Student: How can a helical minibinder grip a patch of methionines, cysteines and prolines, whose side chains offer so few good hydrogen bonds? The target is a 4Fe-4S binding protein from a Syntrophomonadaceae bacterium, possibly just one domain of it.

Target sequence: MFEVHFLEQHCKGCGMCVAFCPRKIIEMAEHTNDQGYNPAMVTDVSRCTGCAICAMMCPHVIIEVVEGGAA

Starting binder: SRRRKRRMKRILRLQRRRVKIMKKKAKRLKGERAESLRFLLRPHRKMSRRVVRKIDKAKSKEQEEDVLGMVERLELAVRYMRRMLRQVIRENQ

Predicted starting complex, target first:
Amino acid sequence: MFEVHFLEQHCKGCGMCVAFCPRKIIEMAEHTNDQGYNPAMVTDVSRCTGCAICAMMCPHVIIEVVEGGAA
Amino acid sequence: SRRRKRRMKRILRLQRRRVKIMKKKAKRLKGERAESLRFLLRPHRKMSRRVVRKIDKAKSKEQEEDVLGMVERLELAVRYMRRMLRQVIRENQ
Repeated sequence: MFEVHFLEQHCKGCGMCVAFCPRKIIEMAEHTNDQGYNPAMVTDVSRCTGCAICAMMCPHVIIEVVEGGAA
Repeated sequence: SRRRKRRMKRILRLQRRRVKIMKKKAKRLKGERAESLRFLLRPHRKMSRRVVRKIDKAKSKEQEEDVLGMVERLELAVRYMRRMLRQVIRENQ
């Protein structure tokens, strides 16, 4: 099982992580963060495969993918 | 900055050319990893074009740094997909 953590207040809404997620489980939120951008969020973490492509694609390095249960 | 913007756009064009070649090589490869590779190749052109529009609209130093970061991440995607393509080709031999 994997966890995906976003530093939401540092997201500038570029959409890179959304476009490149193989499971299509990342979307832009309807709310805005302190900078006025719609930040990225995971819609169904149970479908995450742990590939970390979203973290690779984030130009602000705000995404962390970790295996749950300290595996 | 006009010079930097031209450089970024040239980099993006080269990336799109490489992705086009990789799409052709990956088209008939078999396997789950081949399907994953084809999926990852699809969004690059659209995102590259979006970044070109952001380059044209960038007026501040911060905005230029943001778009440069996007160009660099698209380059990392090209490198990742190229490594994946090599592996899938070997799996299909």

Tutor: It can fit nonpolar surfaces together and seek polar partners in the backbone and nearby lysines. Every structure and binding change here is a computational prediction rather than an observation.

Student: In the binder, do proline 43 to methionine, glutamate 72 to isoleucine and leucine 76 to lysine weaken or strengthen the grip?

Tutor: They greatly strengthen the predicted grip, and this variant becomes the parent sequence. On helix 2, Pro43 touches the target's Ala19 and Phe20, while Met43 touches only Ala19. On helix 3, position 72 makes no lasting contact either way, and Lys76 gives up a faint touch on the target's Met56. The contacts don't explain the gain. Removing proline may steady the helix, but that change isn't isolated.

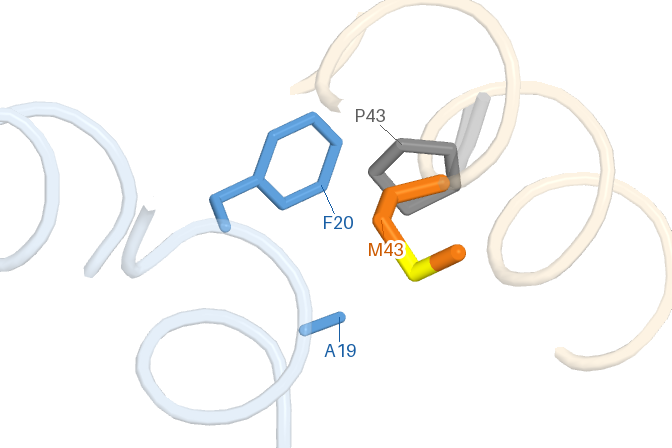
Proline 43 to methionine beside the target's Ala19 and Phe20, with the old side chain gray, the new one orange and target residues blue. Each close-up shows one of several predicted models, with close polar atoms joined by dashes; the text goes by what most predictions agree on, which may be fewer bonds.

Student: Do arginine 50 to phenylalanine and arginine 73 to aspartate strengthen or weaken the complex?

Tutor: They weaken it severely in the prediction, leaving no reliable binding position. Arg50 on helix 2 only grazes the target's Cys14. Arg73 on helix 3 hydrogen-bonds to the target's Met56 backbone and lies against Met57, Cys58 and Pro59. Aspartate is short and cannot donate that bond, so it is the likelier culprit.

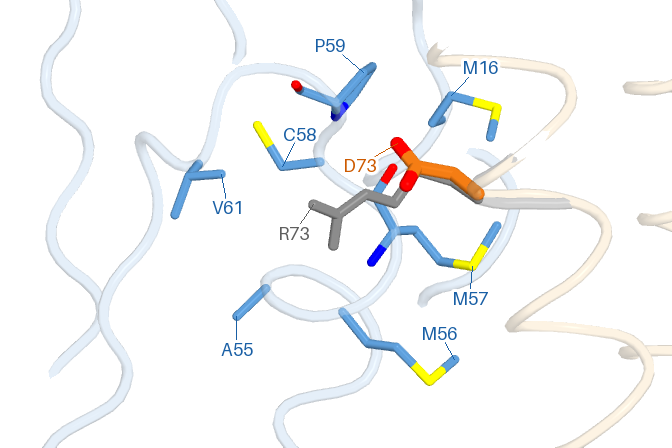
Arginine 73 to aspartate, laid onto the parent's pose near target residues including Met56, Met57, Cys58 and Pro59.

Student: Histidine 44 to isoleucine with arginine 73 to tryptophan: keep or toss?

Tutor: Toss; predicted binding is far worse, with no convincing placement. His44 on helix 2 normally rests against the target's Phe20. Tryptophan offers plenty of surface, but its rigid ring may be unable to copy Arg73's reach to the backbone. Either change could be responsible.

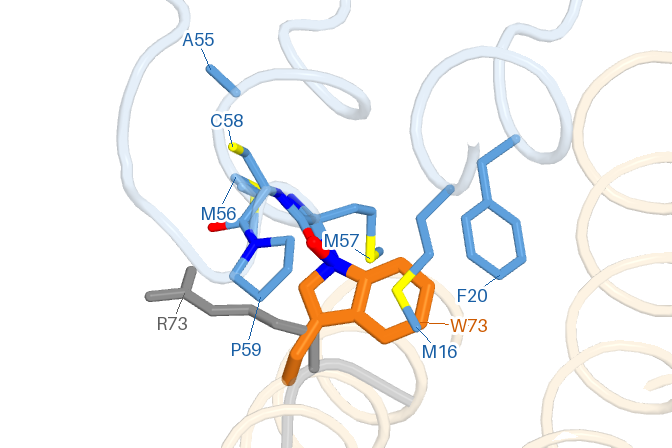
Arginine 73 to tryptophan near target residues including Met56, Met57, Cys58 and Pro59.

Student: Would arginine 50 to glutamate and glutamate 62 to histidine be a gain or a loss?

Tutor: Neither; expected binding is about the same, and the parent stays. Position 50 loses its glancing contact, and His62 on helix 3 drops Glu62's salt bridge to the target's Lys12. That bridge seems dispensable here, perhaps because the binder's Asp66 also pairs with Lys12.

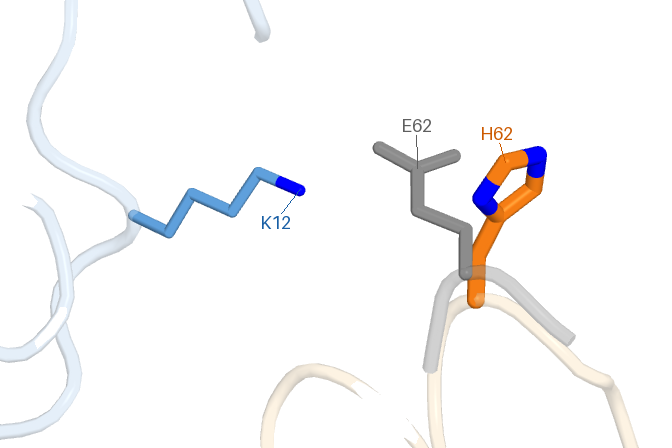
Glutamate 62 to histidine beside the target's Lys12.

Student: After phenylalanine 39 to leucine, methionine 43 to lysine and methionine 47 to glutamate, does the binder attach better?

Tutor: No, it is predicted to attach far less well, and its position becomes uncertain. All three sit on helix 2. Phe39 covers the target's Cys21, Pro22 and Lys24, Met43 meets Ala19, and Met47 meets Met16 and Phe20. Shrinking the ring while adding charges probably spoils this largely nonpolar fit.

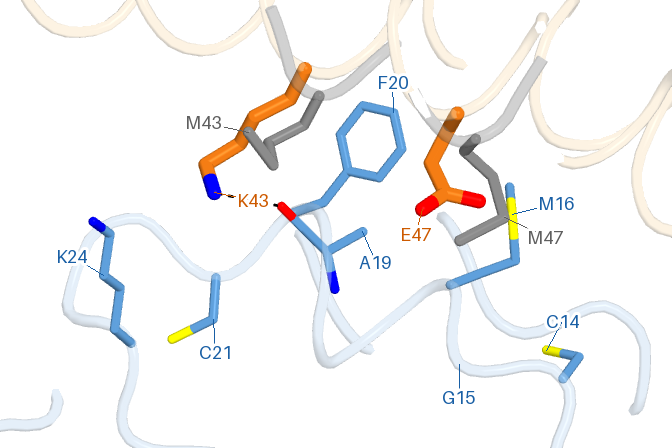
Methionine 47 to glutamate and methionine 43 to lysine near target residues including Met16, Ala19 and Phe20.

Student: Do leucine 40 to phenylalanine, glutamate 62 to glutamine and aspartate 66 to leucine favour or disfavour binding?

Tutor: They strongly disfavour predicted binding. On helix 2, Leu40 touches the target's Phe20 and Ile53, whereas Phe40 touches Pro22 and Ile53. Gln62 only brushes the target's Lys12 and Tyr37, and Leu66 on helix 3 meets His60, so Lys12 loses its salt bridges. The binder's Phe39 also leaves Lys24, and His44 leaves Phe20. Both added bulk and lost charge pairing may contribute.

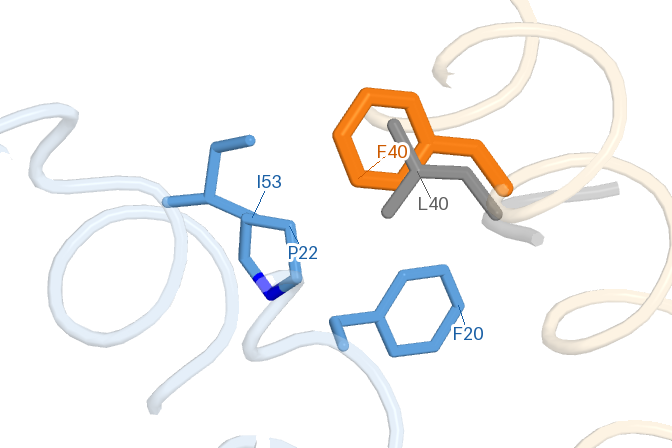
Leucine 40 to phenylalanine among the target's Phe20, Pro22 and Ile53.

Student: What do methionine 70 to glutamate, alanine 77 to methionine and tyrosine 80 to phenylalanine do to the grip?

Tutor: They greatly weaken the modelled grip, and no dependable arrangement emerges. Along the parent's helix 3, Met70 contacts the target's Cys14 and Met16, Ala77 fits against Phe20 and Met57, and Tyr80 covers Ile53 and Met56. Burying a charge at 70 could be costly, as could crowding at 77.

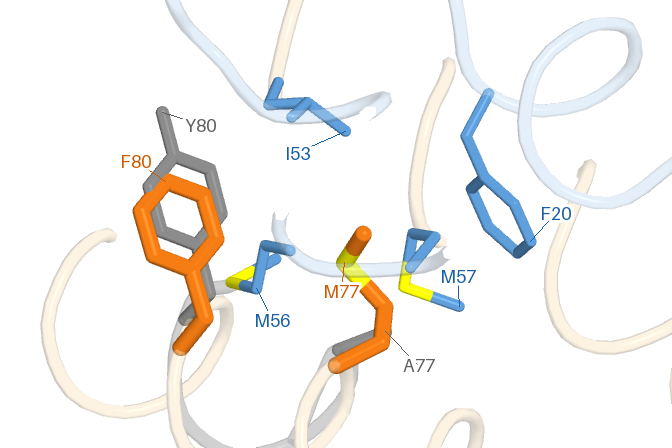
Alanine 77 to methionine and tyrosine 80 to phenylalanine beside the target's Phe20, Ile53, Met56 and Met57.

Student: Is the complex stronger or weaker with arginine 73 to glutamate and leucine 74 to glutamate?

Tutor: Much weaker by prediction, with no trustworthy docking. Leu74 on helix 3 normally nestles against the target's Met16 and Phe20, which offer a carboxylate nothing to replace the water it would shed. Glu73 also lacks arginine's hydrogen-bond donors. Both are plausible causes.

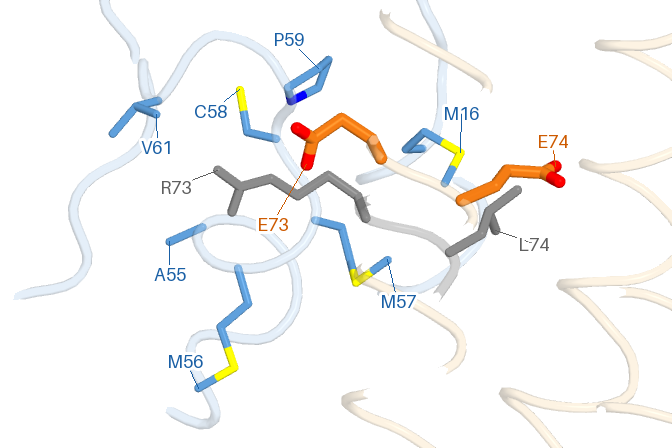
Arginine 73 to glutamate and leucine 74 to glutamate near target residues including Met16, Met56 and Met57.

Student: Keep or toss phenylalanine 39 to valine, methionine 43 to leucine and arginine 73 to glutamate?

Tutor: Toss; computed binding falls sharply and the placement is unresolved. Valine probably cannot span Phe39's patch around the target's Pro22, while leucine is a mild replacement for the methionine facing Ala19. With Leu74 intact, suspicion of Glu73 grows, though it again has company.

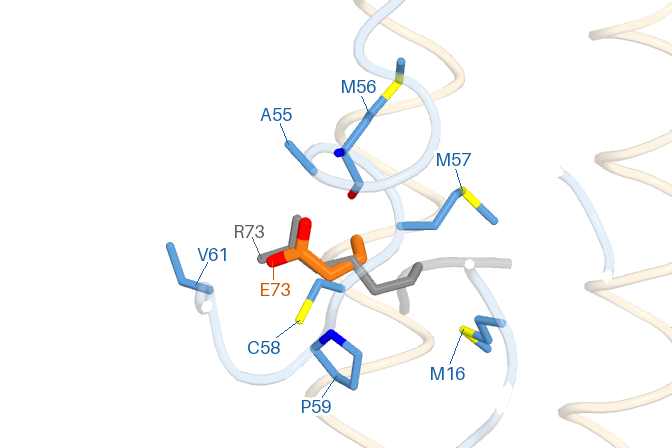
Arginine 73 to glutamate near target residues including Met56, Met57, Cys58 and Pro59.

Student: Are methionine 43 to glutamate and lysine 76 to isoleucine a gain or a loss?

Tutor: A predicted gain, and this becomes the parent sequence. Glu43 keeps the target's Ala19 and adds Phe20, although the binder's Leu40 loses Phe20. Ile76 settles against the target's Met56, where lysine has no lasting contact. Isoleucine suits that greasy neighbour, and glutamate may pack through its carbons while its charge stays in water. The credit can't be divided.

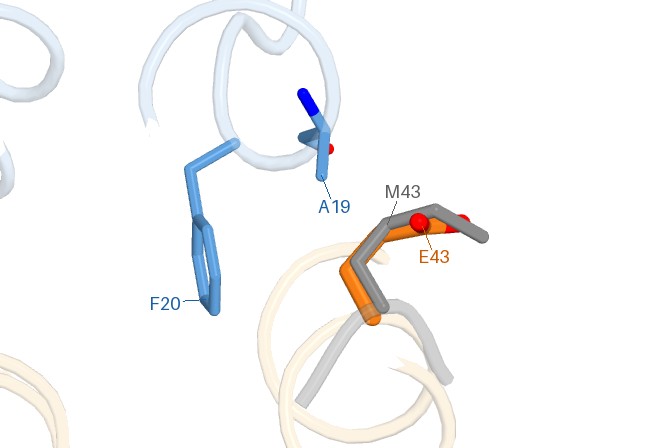
Methionine 43 to glutamate beside the target's Ala19 and Phe20.

Student: Does the binder attach better after arginine 49 to tyrosine, aspartate 56 to asparagine and tyrosine 80 to phenylalanine?

Tutor: No, the prediction is about as before, so the parent stands. Binder positions 49 and 56, on helix 2, engage the target neither before nor after. Phe80 preserves Tyr80's contacts with the target's Ile53 and Met56, suggesting that the hydroxyl adds little.

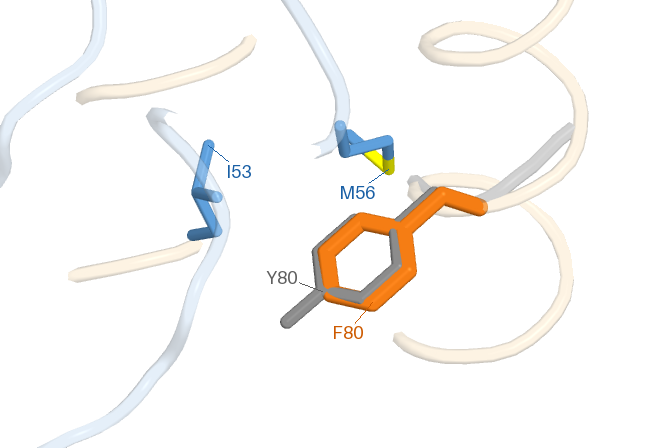
Tyrosine 80 to phenylalanine beside the target's Ile53 and Met56.

Student: Is binding favoured or disfavoured by phenylalanine 39 to leucine, leucine 74 to glutamate and tyrosine 80 to phenylalanine?

Tutor: Heavily disfavoured in the model, with no credible placement. Phe80 is tolerated in the previous variant, which points to the others. Leu39 removes a ring that now lies on the target's Phe20, Cys21 and Pro22, and Glu74 puts charge where leucine meets Met16 and Phe20.

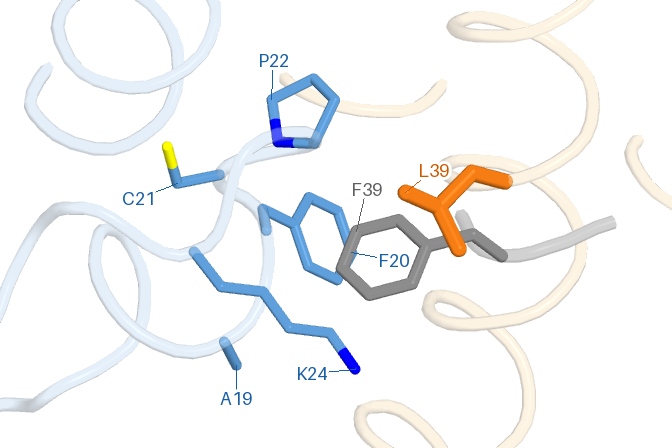
Phenylalanine 39 to leucine near target residues including Phe20, Cys21 and Pro22.

Student: Do arginine 50 to histidine, methionine 70 to histidine and leucine 74 to isoleucine loosen or tighten the grip?

Tutor: They loosen the predicted grip drastically, leaving the pose in doubt. Arg50 has no regular target contact in this parent, but Met70 and Leu74 both press on the target's Met16. Histidine is more polar and less pliable than methionine, and isoleucine branches nearer the backbone than leucine, so shape may matter alongside greasiness.

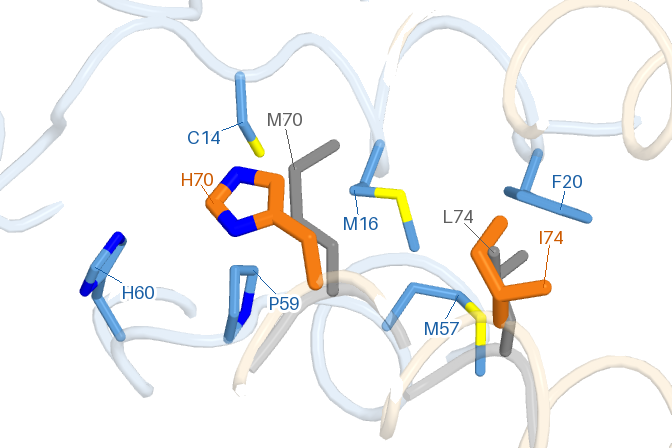
Methionine 70 to histidine and leucine 74 to isoleucine near target residues including Cys14, Met16 and Phe20.

Student: Do glutamate 43 to methionine, glutamate 62 to arginine and isoleucine 76 to leucine strengthen or weaken the complex?

Tutor: They weaken the computed complex greatly. Arg62 replaces a salt bridge with a positive charge near the target's Lys12. Met43 loses the target's Phe20, though the binder's Leu40 regains it, and Leu76 only skims Met56. The binder's Arg73 also loses a hydrogen bond it makes in this parent to the Cys58 backbone. Since histidine is tolerated at 62, repulsion probably matters more than the missing bridge, but the other changes may contribute.

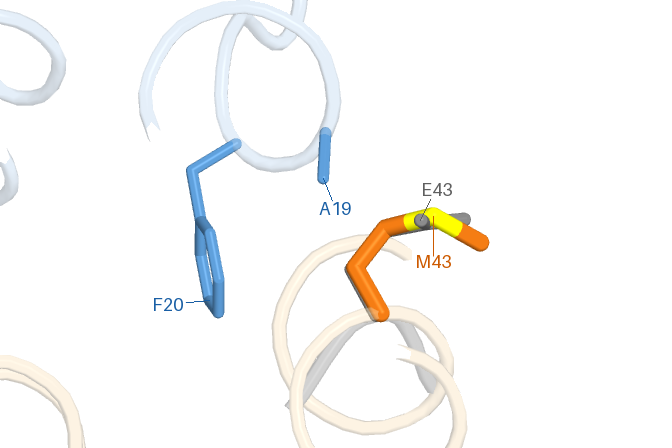
Glutamate 43 to methionine beside the target's Ala19 and Phe20.

Student: Aspartate 66 to serine, arginine 73 to leucine and leucine 74 to glutamate: keep or toss?

Tutor: Toss; expected binding is far poorer, with no well-defined complex. Serine cannot reproduce Asp66's salt bridge to the target's Lys12, leucine cannot make Arg73's bonds to the Met56 and Cys58 backbone, and Glu74 again replaces a nonpolar contact with charge. Any of these might suffice.

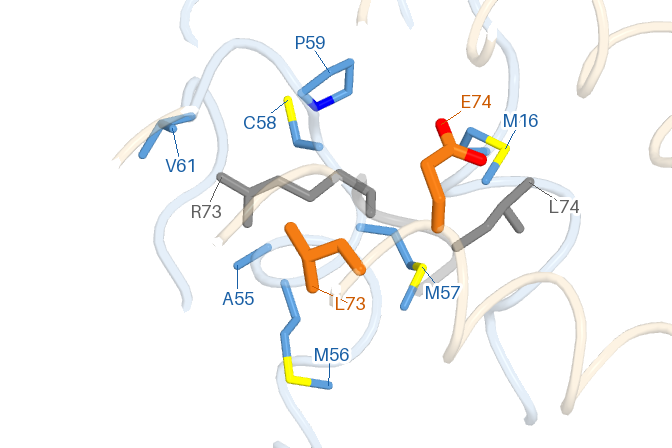
Arginine 73 to leucine and leucine 74 to glutamate near target residues including Met16, Met56 and Cys58.

Student: Would methionine 70 to lysine, leucine 74 to phenylalanine and alanine 77 to leucine bring a gain or a loss?

Tutor: A predicted loss, though a less drastic one. Lys70 keeps the target's Met16 but loses Cys14. Phe74 adds Met57, and Leu77 reaches Phe20 and Met56 besides Met57. Elsewhere in the binder, His44 leaves Phe20, Met47 trades Met16 for Ala19, and Asp66 stops lying against Lys12. The larger side chains may gain local contact at the expense of the overall fit.

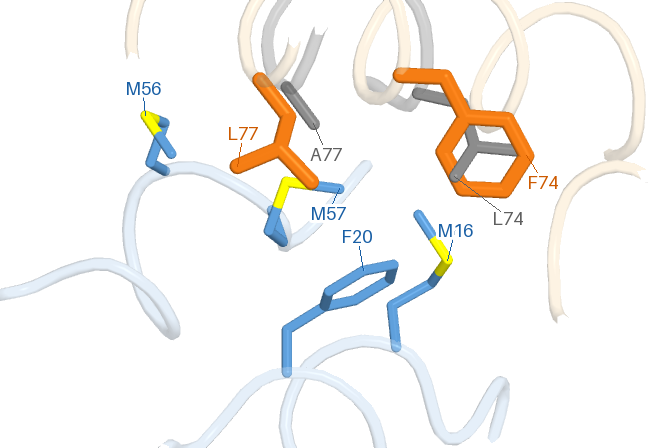
Leucine 74 to phenylalanine and alanine 77 to leucine among the target's Met16, Phe20, Met56 and Met57.

Student: With leucine 40 to phenylalanine, methionine 70 to arginine and leucine 74 to methionine, does the binder attach better?

Tutor: No, far less well in the prediction. Arg70 keeps methionine's contacts and adds a hydrogen bond to the target's Cys14 backbone. Phe40 swaps Ile53 for Phe20, and Met74 swaps Phe20 for Met57. The binder's Ala77 and Met81 pick up Met56 and Ile53 respectively, but His44 leaves Phe20, Glu62 loses its bridge to Lys12, and Asp66 no longer rests on that lysine. The new bond apparently cannot pay for this rearrangement.

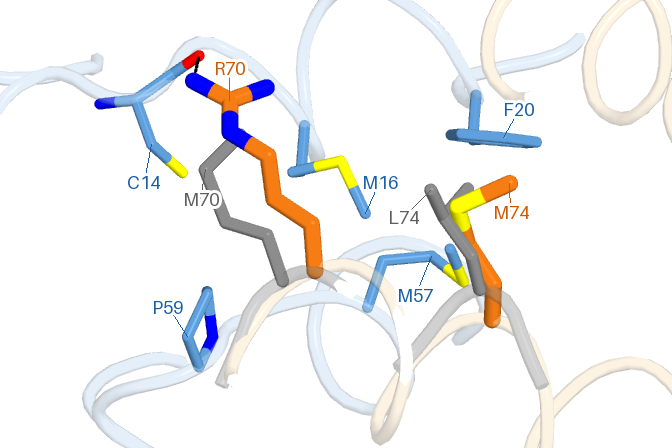
Methionine 70 to arginine and leucine 74 to methionine near target residues including Cys14, Met16, Phe20 and Met57.

Student: Which design comes out best overall?

Tutor: The one carrying proline 43 to glutamate, glutamate 72 to isoleucine and leucine 76 to isoleucine. It is predicted to bind far better than the start, with a confidently modelled interface.

Its sequence is: SRRRKRRMKRILRLQRRRVKIMKKKAKRLKGERAESLRFLLREHRKMSRRVVRKIDKAKSKEQEEDVLGMVIRLEIAVRYMRRMLRQVIRENQ

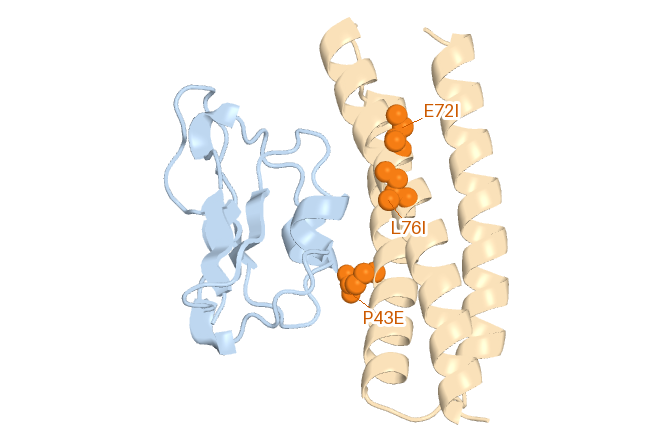
The whole final complex, with the target pale blue, the binder pale orange and side chains that differ from the start as orange spheres.

Student: So what does this target want from a binder?

Tutor: The predictions favour close nonpolar packing with well-placed polar contacts, though the changes come in groups, so individual preferences are inferences. On binder helix 2, they favour aromatic Phe39 by the target's Pro22, Leu40 on Ile53, and Glu43, His44 and Met47 around Phe20. On helix 3, they favour Met70 and Leu74 against the target's Met16, a small Ala77 on Met57, Ile76 on Met56, and tyrosine or phenylalanine at 80. Arg73 supplies a long donor for the target's backbone, and acidic residues at 62 and 66 face Lys12, with the one at 62 apparently optional.

The predictions argue against replacing Arg73, shrinking Phe39, putting charge at 47, 70 or 74, adding bulk at 40 or 77, and placing a positive side chain beside the target's Lys12.